Changing a minibinder against an iron-sulfur cluster repair protein

The target was the iron-sulfur cluster repair di-iron protein from Phenylobacterium sp.

Target sequence: MRWAEPRPRFQANRRNPAMRAQTTRNHFDANPGEPVTANDRTRFDIPALVDHIVERYHRTHLRELPYAIGLARSVEELYADDPNCPIGLADHLTAMAEDLDAHQWREETMLFPMLRIGTPHCLNFVTRRMMEDHIDTELQIIRLRRLTKGYRPSFEAPFCWQALSALCRKLERDLREHARLEDEILYAMLPT

Starting binder sequence: MSRRYRELRKKLLPIAKAFFDKGDKDAQDRLVSMLSKMGLSDDEIFDVFIELFKEWDKERRKK

Co-folded model of the target and the binder:
Amino acid sequence: MRWAEPRPRFQANRRNPAMRAQTTRNHFDANPGEPVTANDRTRFDIPALVDHIVERYHRTHLRELPYAIGLARSVEELYADDPNCPIGLADHLTAMAEDLDAHQWREETMLFPMLRIGTPHCLNFVTRRMMEDHIDTELQIIRLRRLTKGYRPSFEAPFCWQALSALCRKLERDLREHARLEDEILYAMLPT
Amino acid sequence: MSRRYRELRKKLLPIAKAFFDKGDKDAQDRLVSMLSKMGLSDDEIFDVFIELFKEWDKERRKK
């Protein structure tokens, strides 16, 4: 039974919207290096941190994944006989993109607007669901690394395979920092 | 949007207002309990919270 409107569907060939140029990463943490606790809401510029996460990570993933999926399909079709070919990578990246799009839509539609409003909500159900998604993302990264043989294209691989490997390596790095900012900073400040 | 959803929303929205207006934890727990008893999964419950939030936020801005 459907109790809510469907979330927007991910489209692999969708043109990404232009990124906003606003960045505040210089000053959103007043005491860098200190562990973050629930008492630290005044330490951070929360709207700036949310803006940074959305523009640097949420929008970037949705821009880059369709391109990586296309490259993966081409590499799999053209180099299927190479023992290092990342067979199944395009399907895996597609699954990652779908899961990530749904996860980010839920954060942007309710959780981040609530954090911008700044009331001290106990959001245990909501944040538990988001942190569970980040565990699933870690499992997807492990498989991404396995499929790509640690992001190493075959010897003398053509440019499209080299570009694919570089994008997948960047995707892991970005997803780990994305999840760290959310779990270790943003959600760490919420009451339990 | 179905007629059944609209009728459910009328029952849930006052409880949701207590949560969104004041951070009332009992309201949050009551919403989760009611929806779980109706057989909704955690993902479906989350999406109902999103629809309730969208309605609450719309009404809040009309002031």

All structures and outcomes here were computed predictions, and none was confirmed by experiment.

The first trial made three binder changes, Lys25Asn in the second helix and Asp42Glu and Phe49Ile in the third, and together they were predicted to be advantageous. Asp42 had simply rested against the target's Phe125. Glutamate, one carbon longer, also formed salt bridges with target Arg128 and Arg129, despite the like charge of Glu132 nearby. Ile49 kept the contact with target Met110 and added Phe125, while Asn25 only grazed the target loop that lysine had lain against. The new charge pairs plausibly helped, though no change was tested alone. All three were carried forward.

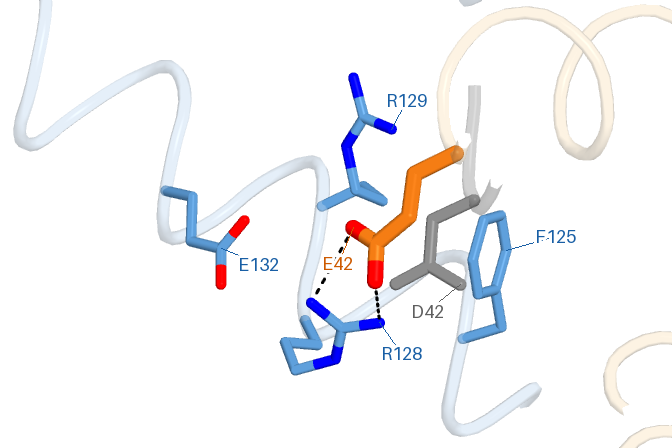
Asp42Glu is shown with the old side chain in gray, the new one in orange, and target Phe125, Arg128, Arg129 and Glu132 in blue. Each close-up shows one of several predicted models, with close polar atoms joined by dashes; the text counts only contacts that most of the models share.

Next came Asn25Met, Gln28Ile and Phe46Asn, a combination predicted to be severely damaging. The variant could not be placed reliably, so only the old contacts offered clues. Binder Gln28 had hydrogen bonded to the target backbone at Asn124 and Phe125, which an isoleucine side chain cannot do. Phe46, in the third helix, had sat among target Met110, Phe125, Val126 and Met130, a greasy patch probably ill suited to a small, polar asparagine.

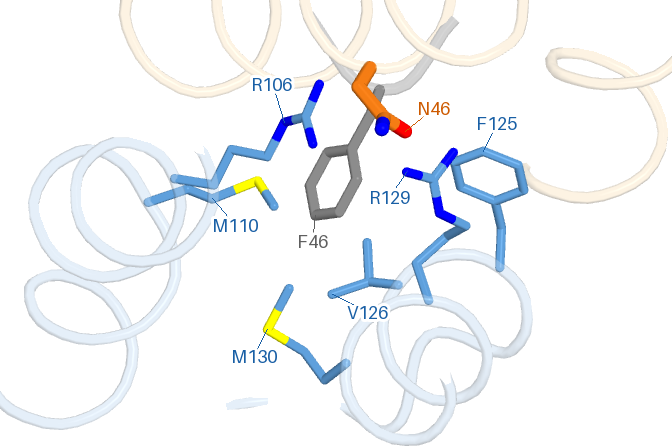
Phe46Asn is laid onto the earlier pose, among target Arg106, Met110, Phe125, Val126, Arg129 and Met130.

The third trial paired Asn25Glu with Phe53Tyr, and it too was predicted to be very damaging. Glu25 found no lasting partner. Phe53, in the third helix, had touched target Met110, Pro113 and Met114; tyrosine lost Pro113, and binder Arg60 came away from target Ile117. The added hydroxyl may have been awkward on this nonpolar surface.

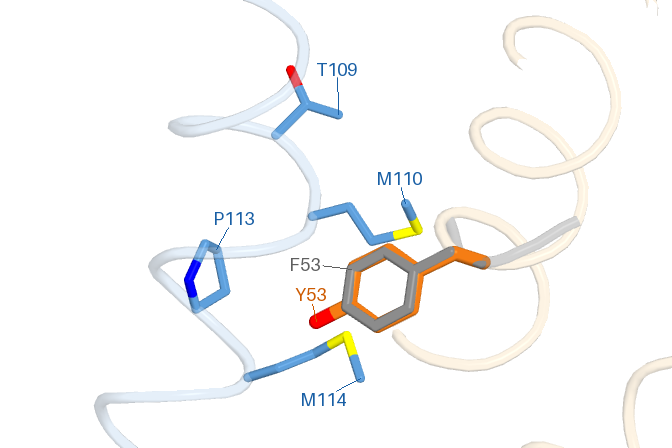
Phe53Tyr appears beside target Thr109, Met110, Pro113 and Met114.

Combining Asn25Glu with two reversals, Glu42Asp and Ile49Phe, was predicted to be damaging, though less heavily. Asp42 lost the salt bridges to target Arg128 and Arg129 while staying near the negative Glu132, and Phe49 gave up target Phe125. Binder Asp43 also lost its salt bridge to target Arg106. Either the lost charge pairs or the reduced packing could have been responsible.

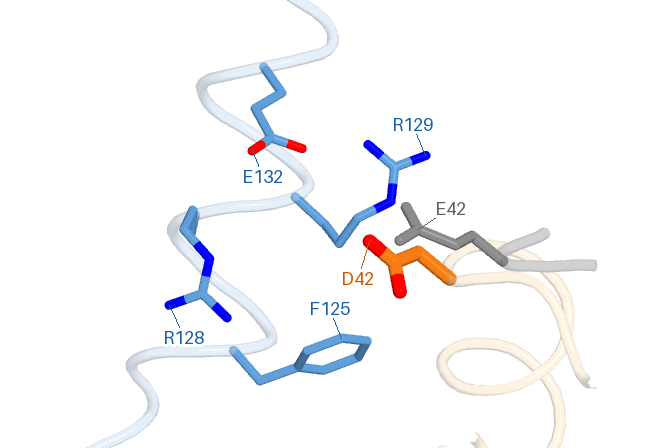
Glu42Asp is drawn with target Phe125, Arg128, Arg129 and Glu132.

In the fifth trial, Glu42Asp came with Ile50Val, and the pair was predicted to be tolerated, about level with the best design so far. This time Asp42 held a salt bridge to target Arg128. Valine, although smaller, touched the same target residues as Ile50: Trp105, Arg106, Thr109 and Met110. A shorter acid could apparently serve at position 42 in this setting, but with no gain, neither change was kept.

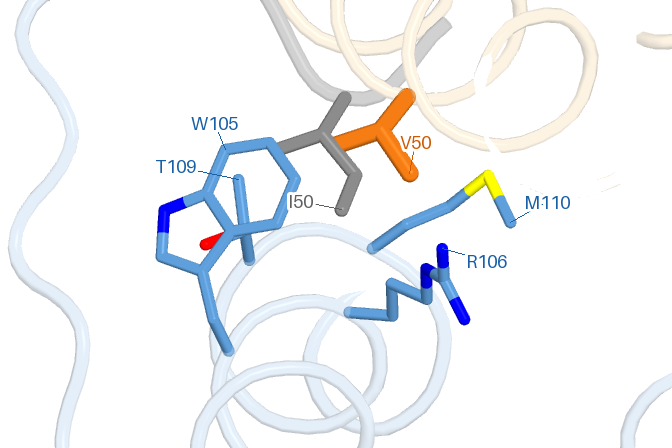
Ile50Val is seen against target Trp105, Arg106, Thr109 and Met110.

Glu42Leu, Asp47Pro and Glu51Leu, all in the third helix, were together predicted to be highly damaging. No dependable pose emerged. The changes removed acids that had paired with the target's arginines, Glu42 with Arg128 and Arg129, and Asp47 with Arg106. Proline also lacks the backbone hydrogen that a helix uses for bonding, so the binder's own shape may have suffered.

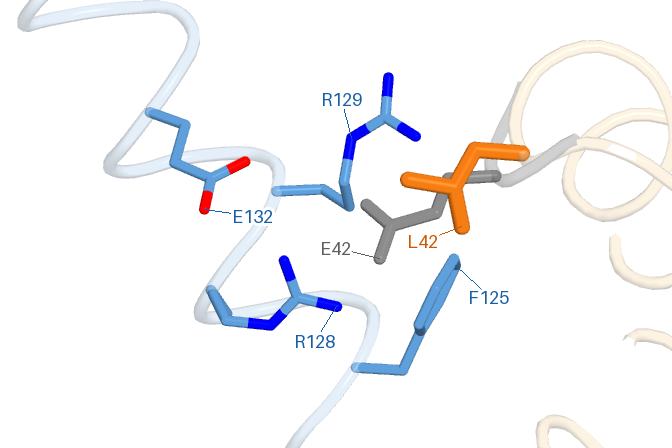
Glu42Leu is laid onto the earlier pose, near target Phe125, Arg128, Arg129 and Glu132.

The seventh trial introduced Arg4Met in the first helix with Asp47Asn and Ile49Ala, and was predicted to be strongly damaging. Again the binder's placement was uncertain. Arg4 had leaned on target Trp3. Neutral asparagine could not replace the salt bridge from Asp47 to target Arg106, and alanine was probably too short to fill the space Ile49 had occupied against target Met110 and Phe125.

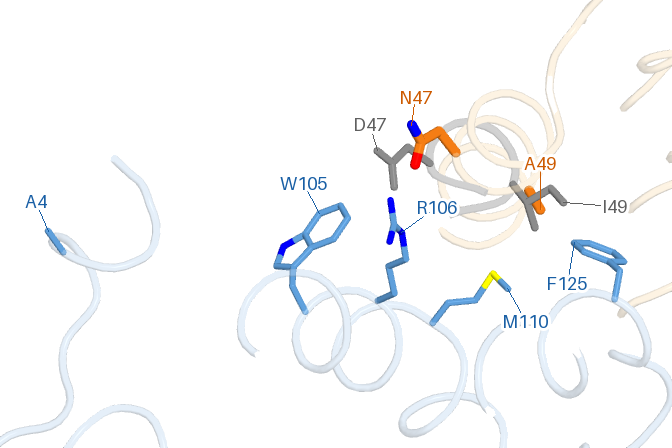
Asp47Asn and Ile49Ala are shown with target Trp105, Arg106, Met110 and Phe125.

Then Phe19Ile, in the first helix, was tried with Asn25Glu, and the result was predicted to be highly advantageous. Their own contacts did not explain it: Ile19 touched target Leu123 as phenylalanine had, and Glu25 had no steady partner. Elsewhere, binder Phe20 gained a hydrogen bond between its backbone and that of target His121, and Ile49 reached target Leu123 and Val126. Some contacts disappeared, including the bond from binder Gln28 to target Phe125. Perhaps a smaller residue at position 19 let the binder settle against the target loop, but neither change was isolated. Both were kept, giving a new best design so far.

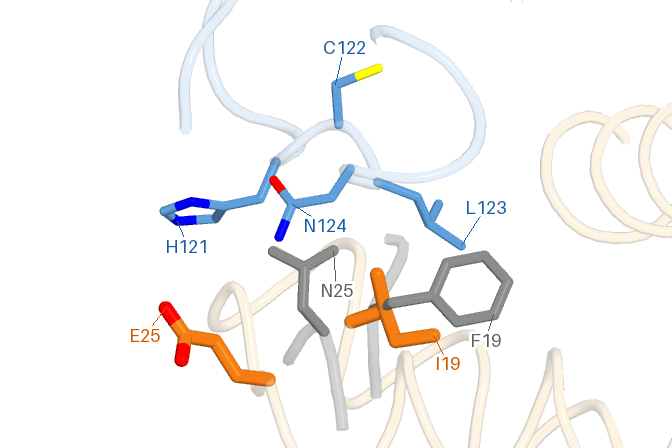
Phe19Ile and Asn25Glu appear with target His121, Cys122, Leu123 and Asn124.

On that background, Ile45Ser with Phe46Tyr was predicted to be very damaging. Ser45 still touched target Phe125, and Tyr46 kept the old ring's neighbours while adding target Met110. However, binder Phe20 lost its backbone bond to target His121, and Glu42 its salt bridge to target Arg129. Both changes brought hydroxyl groups to a largely nonpolar patch, where shedding their water may have been costly.

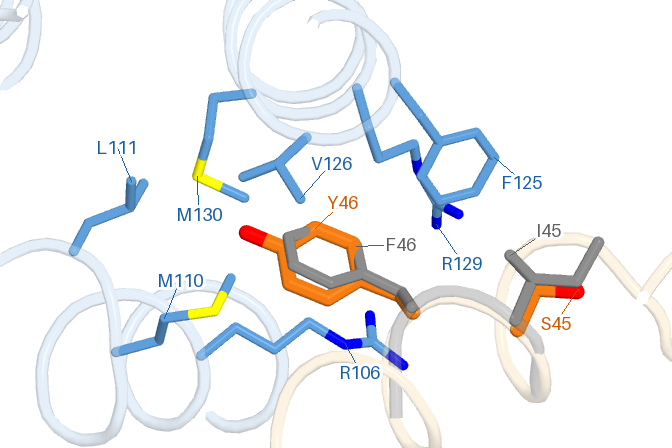
Phe46Tyr and Ile45Ser are drawn among target Arg106, Met110, Phe125, Val126, Arg129 and Met130.

The tenth trial shortened two side chains through Ile19Val and Phe53Leu, a pairing predicted to be severely damaging. Val19 still met target Leu123, but Leu53 lost target Pro113 and picked up Trp3 as the binder shifted. Binder Phe20 also left target Met110 and Met114. Staying hydrophobic was not enough, which suggested that size and shape mattered at one or both positions.

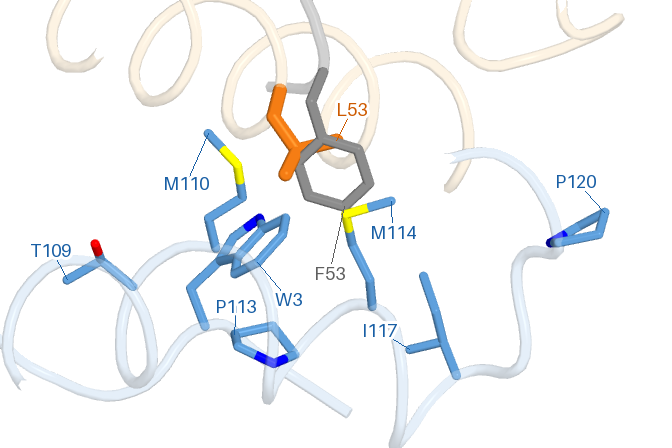
Phe53Leu is shown near target Trp3, Met110, Pro113 and Met114.

Ile45Met, Ile49Gln and Phe53Tyr followed, and were predicted to be heavily damaging, with no trustworthy pose. Ile49 had been surrounded by target Met110, Leu123, Phe125 and Val126, whose side chains offered little to a polar amide. Tyrosine again brought a hydroxyl to position 53, and a flexible methionine replaced the isoleucine beside target Phe125. Their separate effects could not be told apart.

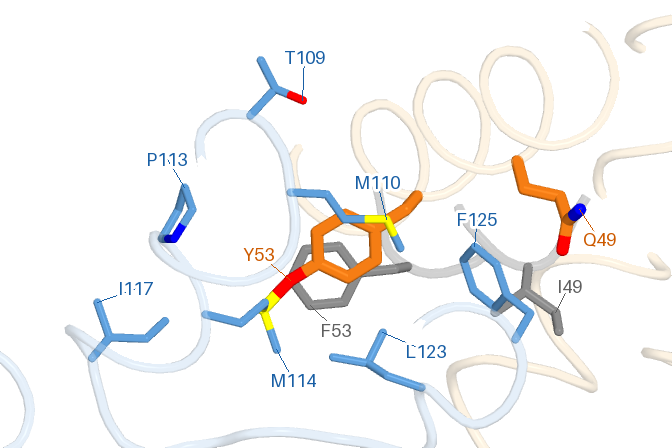
Phe53Tyr and Ile49Gln are seen with target Met110, Pro113, Met114, Leu123 and Phe125.

In the twelfth trial, Asp43Ala and Asp47Thr were predicted to be strongly damaging. Both aspartates had formed salt bridges with target Arg106, and Asp43 with Arg129 as well. Alanine merely brushed Arg106, and threonine made no lasting contact. Since the binder's large hydrophobic residues were all retained, this was the clearest suggestion that charge pairing along the third helix mattered.

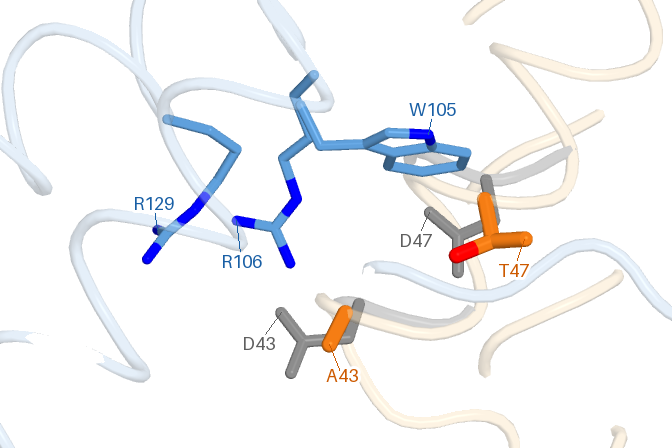
Asp43Ala and Asp47Thr appear beside target Trp105, Arg106 and Arg129.

The next set, Phe20Asn, Phe46Asp and Arg60Asp, was predicted to be highly damaging. The binder was modelled in a different place, with Asp46 pairing with target Arg169 and Arg173, Asn20 skimming target Phe159, and Asp60 holding nothing steadily. Losing both aromatic rings probably removed its fit to the original hydrophobic surface, and new salt bridges elsewhere did not compensate.

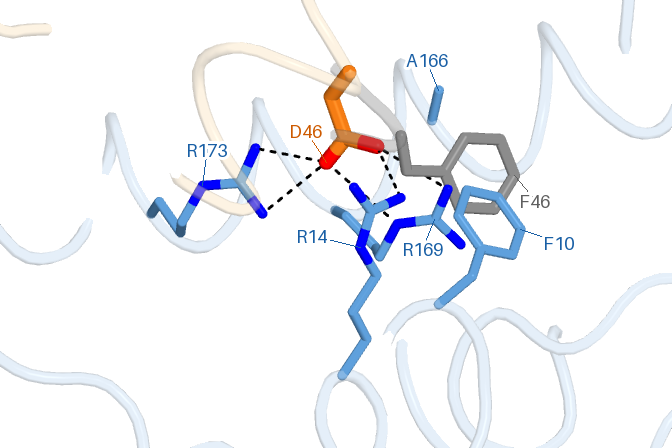
Phe46Asp is shown with the old binder laid onto the new pose, near target Ala166, Arg169 and Arg173.

Phe46Gln with Arg60Phe was likewise predicted to be very damaging, and gave no reliable placement. Arg60, near the end of the third helix, had rested on target Ile117. Offering a ring there did not make up for whatever was lost, most likely the packing of Phe46 against target Phe125, Val126 and Met130.

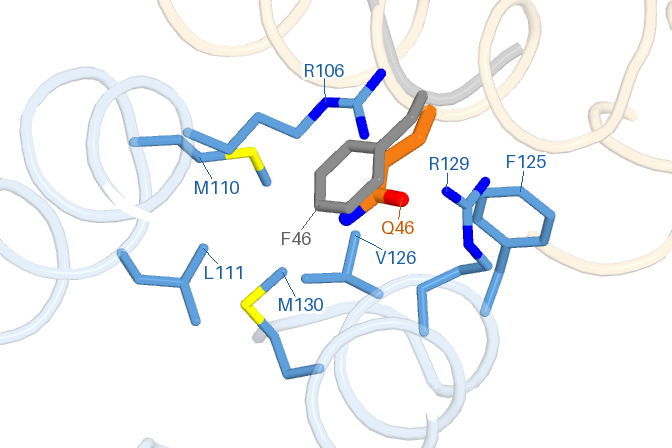
Phe46Gln is laid onto the earlier pose, among target Arg106, Phe125, Val126, Arg129 and Met130.

The fifteenth trial combined Gly23Asn, in a binder loop, with Gln28Met and Lys54Arg, and was predicted to be severely damaging. Asn23 and Arg54 made closer contact with target His121 and Thr109, respectively. But methionine could not keep the hydrogen bond from Gln28 to the backbone of target Asn124. Although binder Glu25 took up such a bond, Ile19 lost target Leu123 and Phe20 lost its bond to target His121, suggesting a poorer fit along that loop.

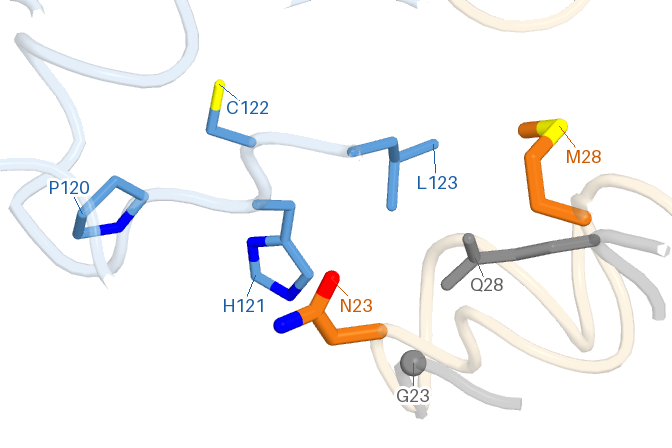
Gln28Met and Gly23Asn are shown with the old binder laid onto the new pose, beside target Pro120, His121, Cys122 and Leu123.

Ile19Ser, Phe46Asn and Ile49Leu were together predicted to be heavily damaging. With no credible pose, the explanation rested on chemistry. Leucine was a conservative replacement, whereas serine and asparagine put small polar groups where the binder had covered target Leu123 and the patch around Phe125.

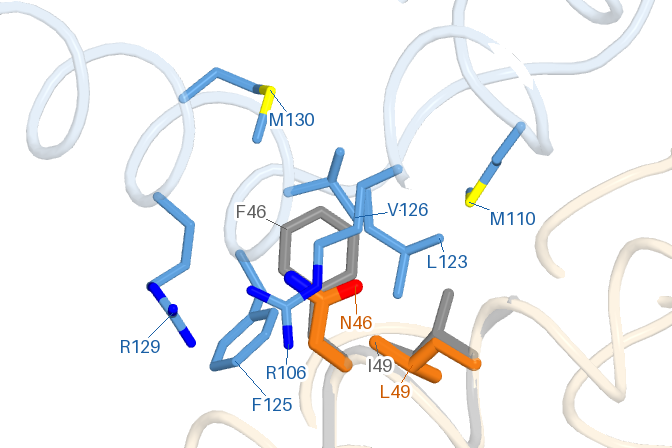
Phe46Asn and Ile49Leu are laid onto the earlier pose, with target Met110, Leu123, Phe125, Val126 and Met130.

The best design overall therefore came from the eighth trial. It carried Phe19Ile, Lys25Glu, Asp42Glu and Phe49Ile, a set predicted to be highly advantageous over the start, and its interface was modelled with confidence.

Final binder sequence: MSRRYRELRKKLLPIAKAIFDKGDEDAQDRLVSMLSKMGLSEDEIFDVIIELFKEWDKERRKK

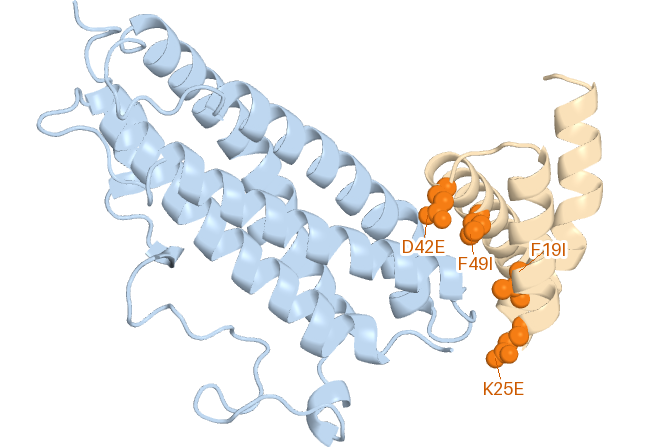
The whole final complex is shown with the target in pale blue, the binder in pale orange, and side chains that differ from the start as orange spheres.

What the predictions favored was a hydrophobic centre bordered by acids. Binder Ile45, Phe46, Ile49, Ile50 and Phe53 covered the target surface around Met110, Met114, Phe125 and Val126, with phenylalanine preferred at 46 and 53 and branched nonpolar side chains at the others. Acids at binder positions 42, 43 and 47 met target Arg106, Arg128 and Arg129. Along the target loop, the favored binder used Ile19 against Leu123, Phe20 for packing and a backbone bond, and the amide of Gln28 to reach the neighbouring backbone.

Aspartate at 42 with valine at 50 was tolerated. The predictions disfavored variants that put polar groups in the hydrophobic centre, even a tyrosine hydroxyl, or that removed the acids, replaced Gln28 with a nonpolar residue or placed proline in the third helix. Because every trial combined changes, each preference at a single position remained an inference.